User: What surface does this minibinder cover on its target, an RNA-directed DNA polymerase from aphids (Aphididae)?

Target sequence: MVTSKKDLGVIFCSDLNFHNHIESICCRAFKTLGFVIRTLKNFKLATSLKTLYCSLVKSLLEYASVIWDPYTTADSSHLEQVQRRFFSSAANILGIQHNKHDYLSVSNKLGLISLVDRRMTANLMFLSKLINDSIDAPSLLSQVNFRVPPRSSRSCFPFLIPFHYTNYGKNNPIDRMMRLANEHPTLFSL

Starting binder: MTEREKLELLAEARMAIRRGMPKKNLRDMYYLAMLAIYRAGNISPEVRRFIDEVYEEYMEAMNQ

Backbone model:
Amino acid sequence: MVTSKKDLGVIFCSDLNFHNHIESICCRAFKTLGFVIRTLKNFKLATSLKTLYCSLVKSLLEYASVIWDPYTTADSSHLEQVQRRFFSSAANILGIQHNKHDYLSVSNKLGLISLVDRRMTANLMFLSKLINDSIDAPSLLSQVNFRVPPRSSRSCFPFLIPFHYTNYGKNNPIDRMMRLANEHPTLFSL
Amino acid sequence: MTEREKLELLAEARMAIRRGMPKKNLRDMYYLAMLAIYRAGNISPEVRRFIDEVYEEYMEAMNQ
Repeated sequence: MVTSKKDLGVIFCSDLNFHNHIESICCRAFKTLGFVIRTLKNFKLATSLKTLYCSLVKSLLEYASVIWDPYTTADSSHLEQVQRRFFSSAANILGIQHNKHDYLSVSNKLGLISLVDRRMTANLMFLSKLINDSIDAPSLLSQVNFRVPPRSSRSCFPFLIPFHYTNYGKNNPIDRMMRLANEHPTLFSL
Repeated sequence: MTEREKLELLAEARMAIRRGMPKKNLRDMYYLAMLAIYRAGNISPEVRRFIDEVYEEYMEAMNQ
């Protein structure tokens, strides 16, 4: 049986499945975006549109993301839909022509990368700060499993990630961060 | 939100005031800009000073 609880603005389920939280923040973000879009026409500058979106809408989608980062494509796509709705509105205001569902031109004009890429960066930054003691969280640091490379090995992932059969273990944010670091050695340094 | 982004948003609001944007549109624009800036926090003395300058111009425009 899965139970849920809200703490520090995040909805926690007992199996650490954050689907309900992601649905909640998407709902709130769409409502806020609707309000923002009605007023965006009064602004003419791309930088203003970006600033308003990032401050009022994207912030809702990114708060505490290292905790709830989705492991399913469906939840990740739901978050991206909010940003695509903003891109549609911004493209119209800025006069940027685009194909349906192709917002590359407006995303480049605004300098806004995908939310999934931002969450990957956030996960790696959090792990780095935890390891470098920039975050005072010794209980979290104790969950980090450094890999001691064999003497004869020339390459190994920096982390040993425990195998988990349960959703609670698989959805653990620290384990996710270690997996991301192992998978992206060019992005994770120190 | 960077300090530069806050200043640029305030500058656009000030230009809208000076161009004579209709009061209803100006009120909505000003409110949204202020909401975004205060939500972001970390208001430096320079940003605070510019907020005060824009506020004075906004109030004058809304009072005629």

Expert: It covers a mostly helical, largely hydrophobic patch: target F35, V36, L52 and L56, loop residues F43 and L45, and polar neighbors such as T39 and S48. The binder meets it mainly with its first two helices. All structures and outcomes here are computed predictions, with no experimental confirmation.

User: What happens with L to N at binder position 32?

Expert: That mutation brings a large predicted loss. L32, in helix 2, nestles among target F35, V36, T39, L52 and L56, whereas the N32 variant cannot be placed reliably. A small polar amide probably suits this greasy surface poorly.

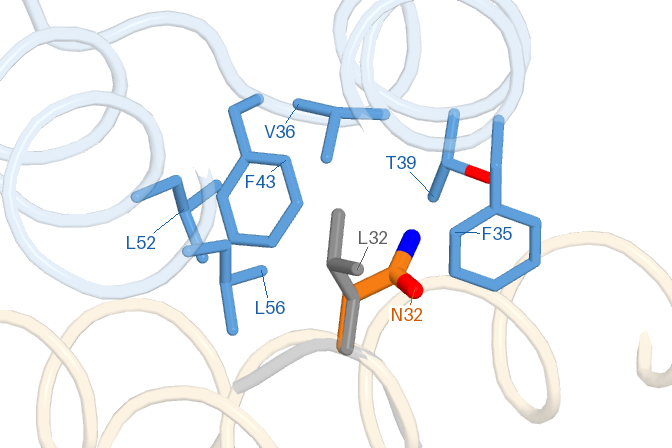
L to N at position 32, overlaid on the earlier pose near target F35, V36, T39, L52 and L56, with the old side chain gray, the new one orange and target residues blue. Throughout, dashed lines are the polar contacts of just the one model drawn; the description keeps to bonds found in a majority of the models.

User: And E to D at position 5, with P to E at position 45?

Expert: Together they give a large predicted gain, and this variant becomes the current lead. Position 5, in helix 1, only grazes target T51 before and after, and position 45, in helix 3, makes no lasting contact. Binder R19 no longer sits near the like-charged target K44, but the contacts leave the gain largely unexplained, and neither mutation can be credited alone.

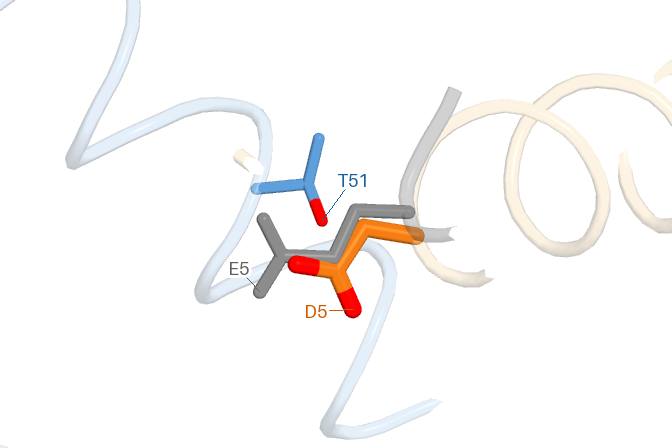
E to D at position 5, beside target T51.

User: What about E to Y at position 12?

Expert: It is predicted to destabilize the complex severely. E12, in helix 1, lies against target F43 and L45 and hydrogen-bonds to S48 and the backbone of K44 and L45. With tyrosine no dependable arrangement emerges, presumably because the ring cannot reproduce the carboxylate's bonds.

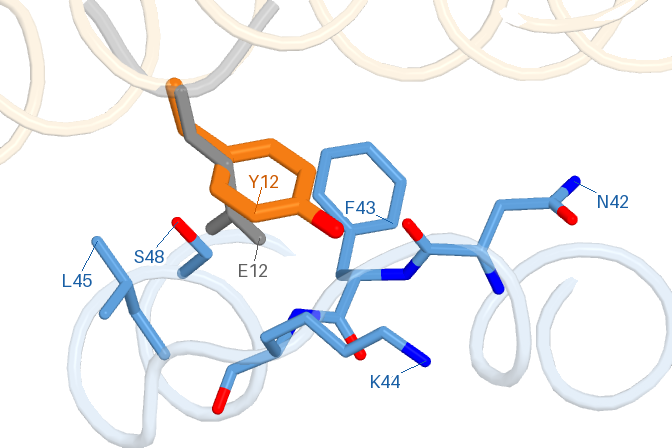
E to Y at position 12, overlaid on the earlier pose near target F43, K44, L45 and S48.

User: How does L to I at position 9 fare?

Expert: It is predicted to be harmful. This helix 1 residue keeps target F43, S48 and L52 and adds T51, but binder L32 loses target V36, L52 and L56. Branching nearer the backbone may shift how the helices sit.

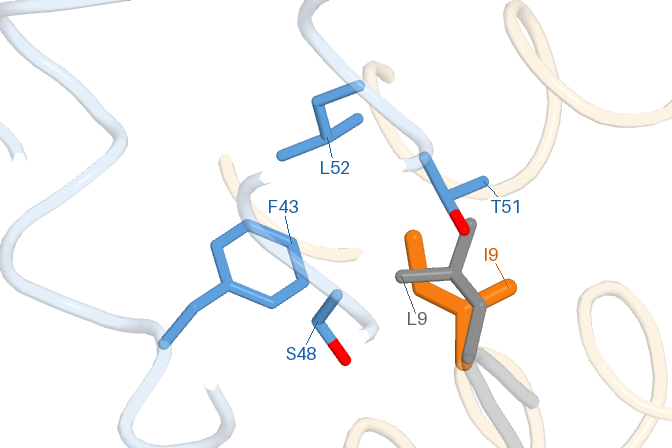
L to I at position 9, among target F43, S48, T51 and L52.

User: And N to D at position 25?

Expert: The result is a predicted loss. N25, in helix 2, rests against target N42, while aspartate only brushes K41 and N42. The neutral amide seems to fit beside this loop better than a charge does.

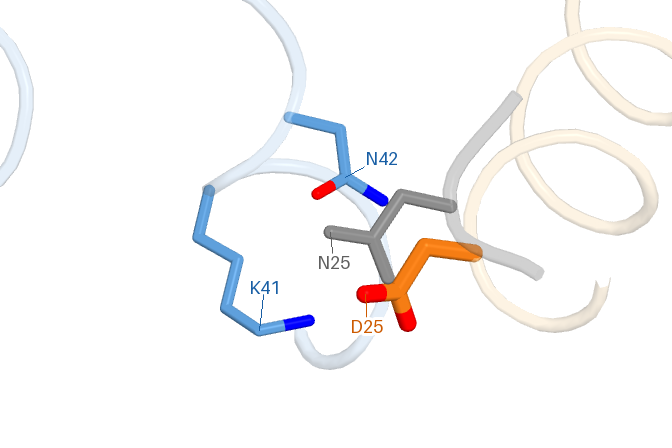
N to D at position 25, near target K41 and N42.

User: What does Y to A at position 31 do?

Expert: It is predicted to be harmless, though no improvement, so the current lead keeps Y31. Alanine gives up this helix 2 contact with target F35, while binder M1 gains target S55 and binder N25 trades packing for a backbone hydrogen bond to target N42. The ring appears dispensable.

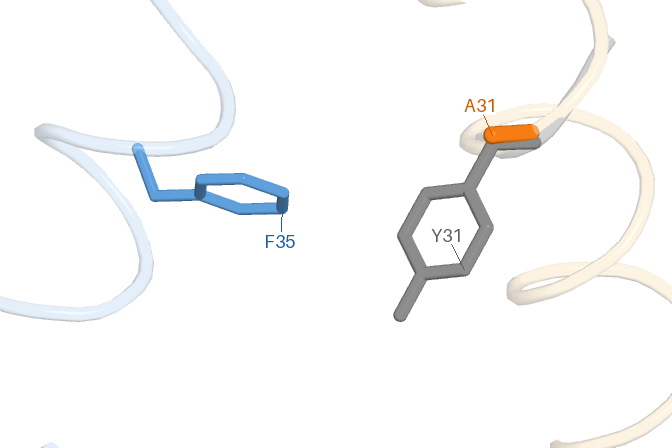
Y to A at position 31, beside target F35.

User: What about D to Y at position 28?

Expert: A large predicted loss follows. D28, in helix 2, only skims target T39, yet the tyrosine variant has no trustworthy placement. Such a light contact does little to explain the result.

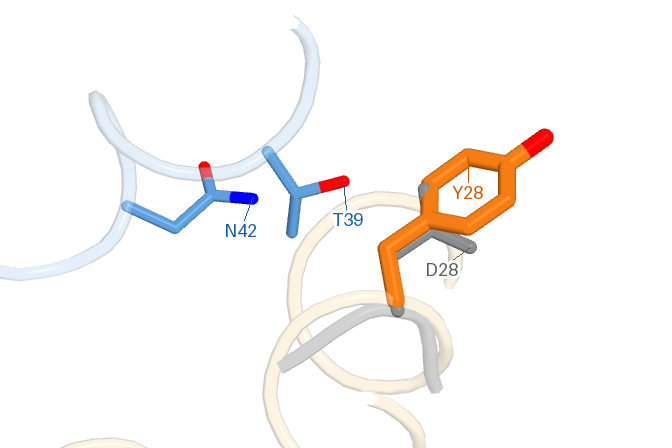
D to Y at position 28, near target T39 and N42.

User: And D to I at position 5, with M to F at position 21?

Expert: The pair is predicted to be very harmful. D5 hardly reaches target T51, and M21, in a binder loop, leans on target N42. With both replaced the binder's position becomes uncertain, and the blame cannot be divided.

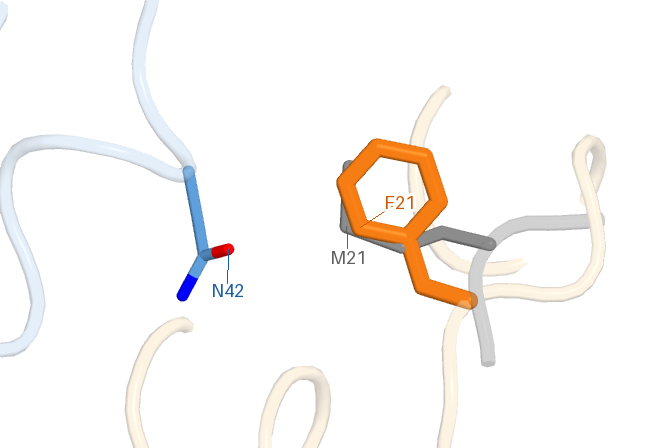
M to F at position 21, beside target N42.

User: How about D to I at position 28, with R to S at position 39?

Expert: This variant is predicted to destabilize the complex greatly. Both original helix 2 residues make only glancing contacts, D28 with target T39 and R39 with target S55, L56, S59 and L60. The variant has no reliable fit, so the cause stays unclear.

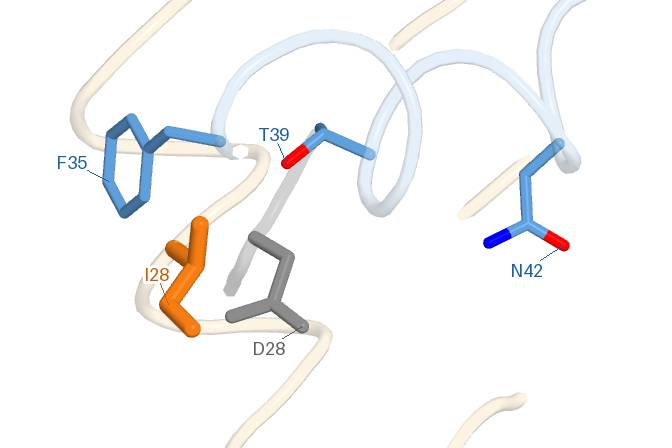
D to I at position 28, near target F35, T39 and N42.

User: What happens with L to Y at position 32?

Expert: The prediction is essentially unchanged, and leucine stays. Tyrosine keeps target F35 and T39 but lets go of V36, L52 and L56. Given the asparagine result, the position seems to need a sizable nonpolar surface, which a ring can also supply.

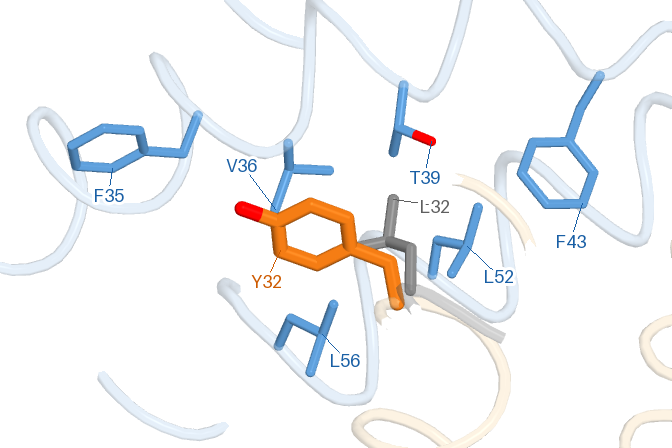
L to Y at position 32, with target F35, V36, T39, L52 and L56.

User: And R to E at position 39?

Expert: Reversing the charge is predicted to be harmless but brings no gain, so it is not carried forward. Glutamate settles against target L56, which arginine only grazes in the current lead. The sign of the charge apparently matters little here.

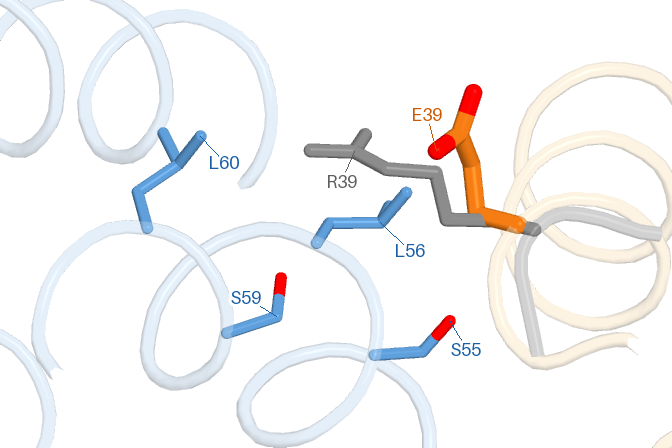
R to E at position 39, near target S55, L56, S59 and L60.

User: What does D to T at position 28 do?

Expert: It produces a large predicted loss. Threonine still skims target T39 and also brushes N42, while binder N25 loses its packing against target N42. Since tyrosine fares badly too, aspartate's charge or shape may matter in a way the contacts do not show.

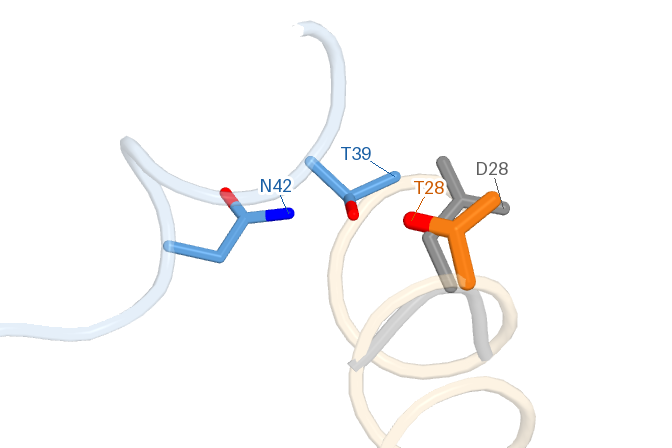
D to T at position 28, near target T39 and N42.

User: How does A to Q at position 36 fare?

Expert: It is predicted to be very harmful. A36, in helix 2, sits against target L52 and L56, with a backbone hydrogen bond to S55. The glutamine variant cannot be positioned with confidence, perhaps because the helices approach too closely for a long side chain.

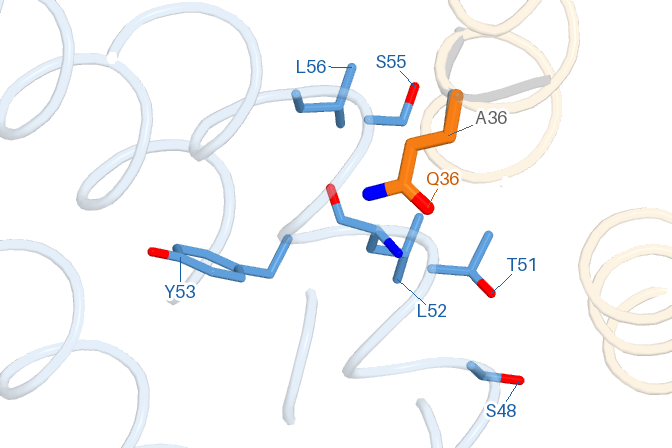
A to Q at position 36, overlaid on the earlier pose near target T51, L52, S55 and L56.

User: And E to N at position 8, with A to L at position 36?

Expert: The combination gives a large predicted loss. Position 8, in helix 1, keeps its hydrogen bond to target T47, and L36 contacts target L52, S55 and L56. However, binder L9, N25 and Y31 lose their packing against target L52, N42 and F35, respectively. Extra bulk at 36 may pry the surfaces apart, consistent with glutamine, though this variant does not isolate it.

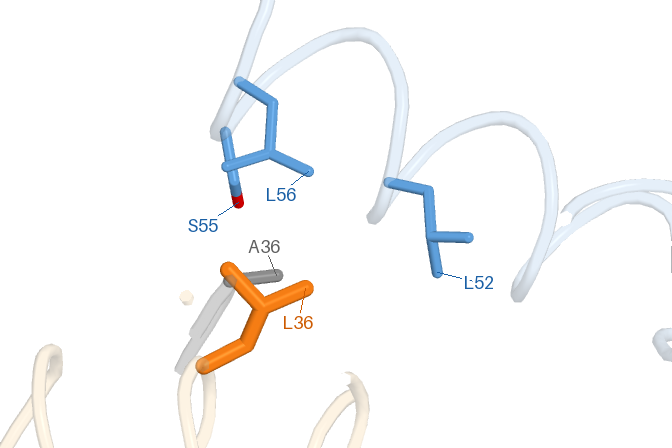
A to L at position 36, beside target L52, S55 and L56.

User: What about M to F at position 29?

Expert: This mutation is predicted to stabilize the complex and joins the current lead. M29, in helix 2, lies against target N42 and F43, whereas phenylalanine reaches L40, L45, S48 and L52. Target F43 exchanges binder L9 and E12 for M21 and N25. The rigid ring probably fills this mostly hydrophobic space better than flexible methionine.

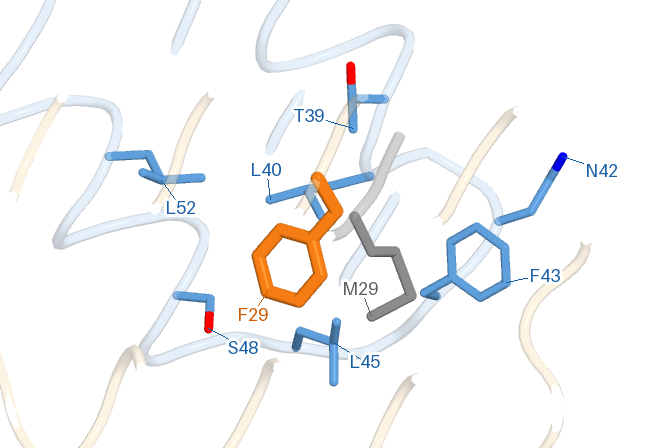
M to F at position 29, among target L40, N42, F43, L45, S48 and L52.

User: And M to E at position 1, with D to I at position 28?

Expert: Together they are predicted to destabilize the complex badly. In the current lead, M1 at the binder's tip faintly touches target T51 and S55, and D28 now rests on target F35 and T39. The variant finds no convincing placement. That matches the other replacements of D28, although position 1 may contribute.

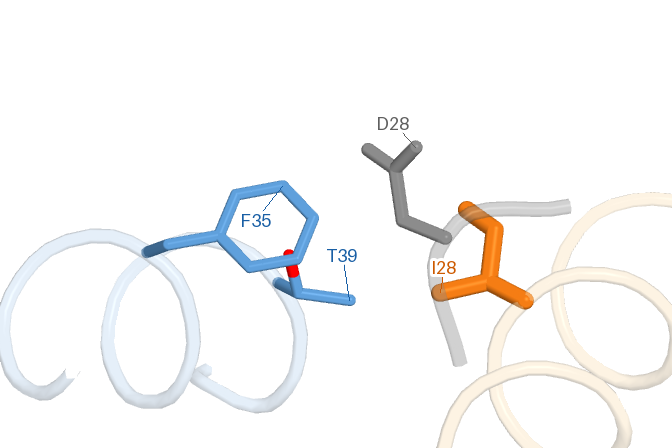
D to I at position 28, beside target F35 and T39.

User: What does A to L at position 13 do?

Expert: It is predicted to be helpful, and the variant becomes the current lead. Neither side chain at this helix 1 position steadily touches the target, but binder E12 gains packing against target T47, and binder N25 gains a hydrogen bond to the backbone of target T39. The effect looks indirect, possibly through packing within the binder.

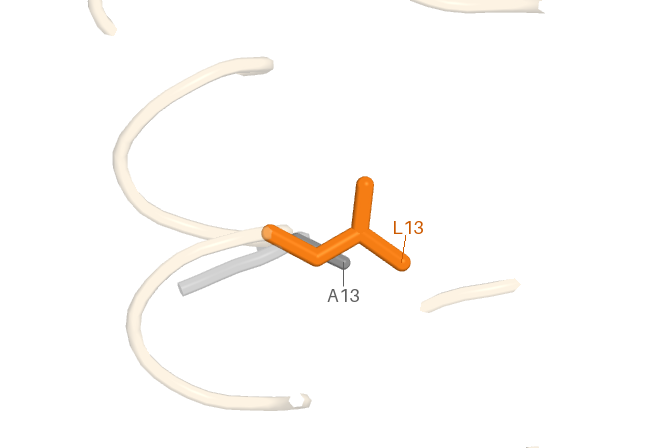
A to L at position 13, with no target residue close enough to draw.

User: Which design is best overall, and what does this target want from a binder?

Expert: The best design carries E to D at position 5, A to L at 13, M to F at 29 and P to E at 45. It shows a large predicted gain over the start, with a confidently modelled interface.

Final binder: MTERDKLELLAELRMAIRRGMPKKNLRDFYYLAMLAIYRAGNISEEVRRFIDEVYEEYMEAMNQ

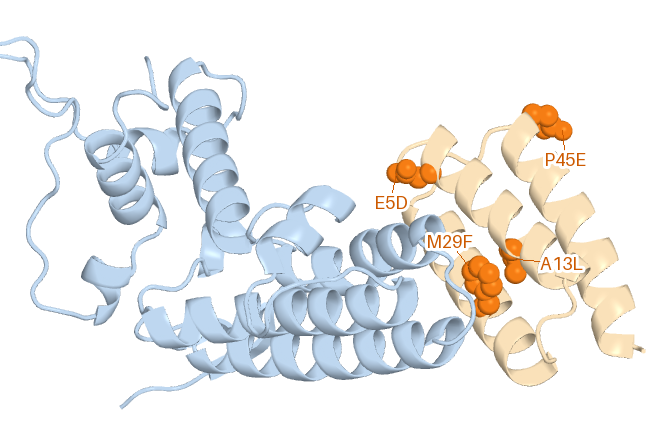
The final complex, with the target pale blue, the binder pale orange and side chains that differ from the start as orange spheres.

The predictions favor a hydrophobic center: binder F29 against target L40, L45 and L52, binder L32 spanning target F35, V36, L52 and L56, and leucine rather than isoleucine at binder position 9. Tyrosine is tolerated at 32, but asparagine is not.

Around that center, they favor particular polar residues on the binder: E12 bonding to target S48, a neutral N25 bonding to the backbone of target T39, and D28 beside target F35 and T39. Binder M21, P22 and N25 cover target F43, and leucine at binder position 13 appears to help from outside the interface.

Binder positions 31 and 39 look more forgiving, accepting alanine and glutamate respectively. The changes to avoid, on these predictions, are tyrosine at 12, aspartate at 25, replacing D28, and probably any enlargement of the alanine at 36.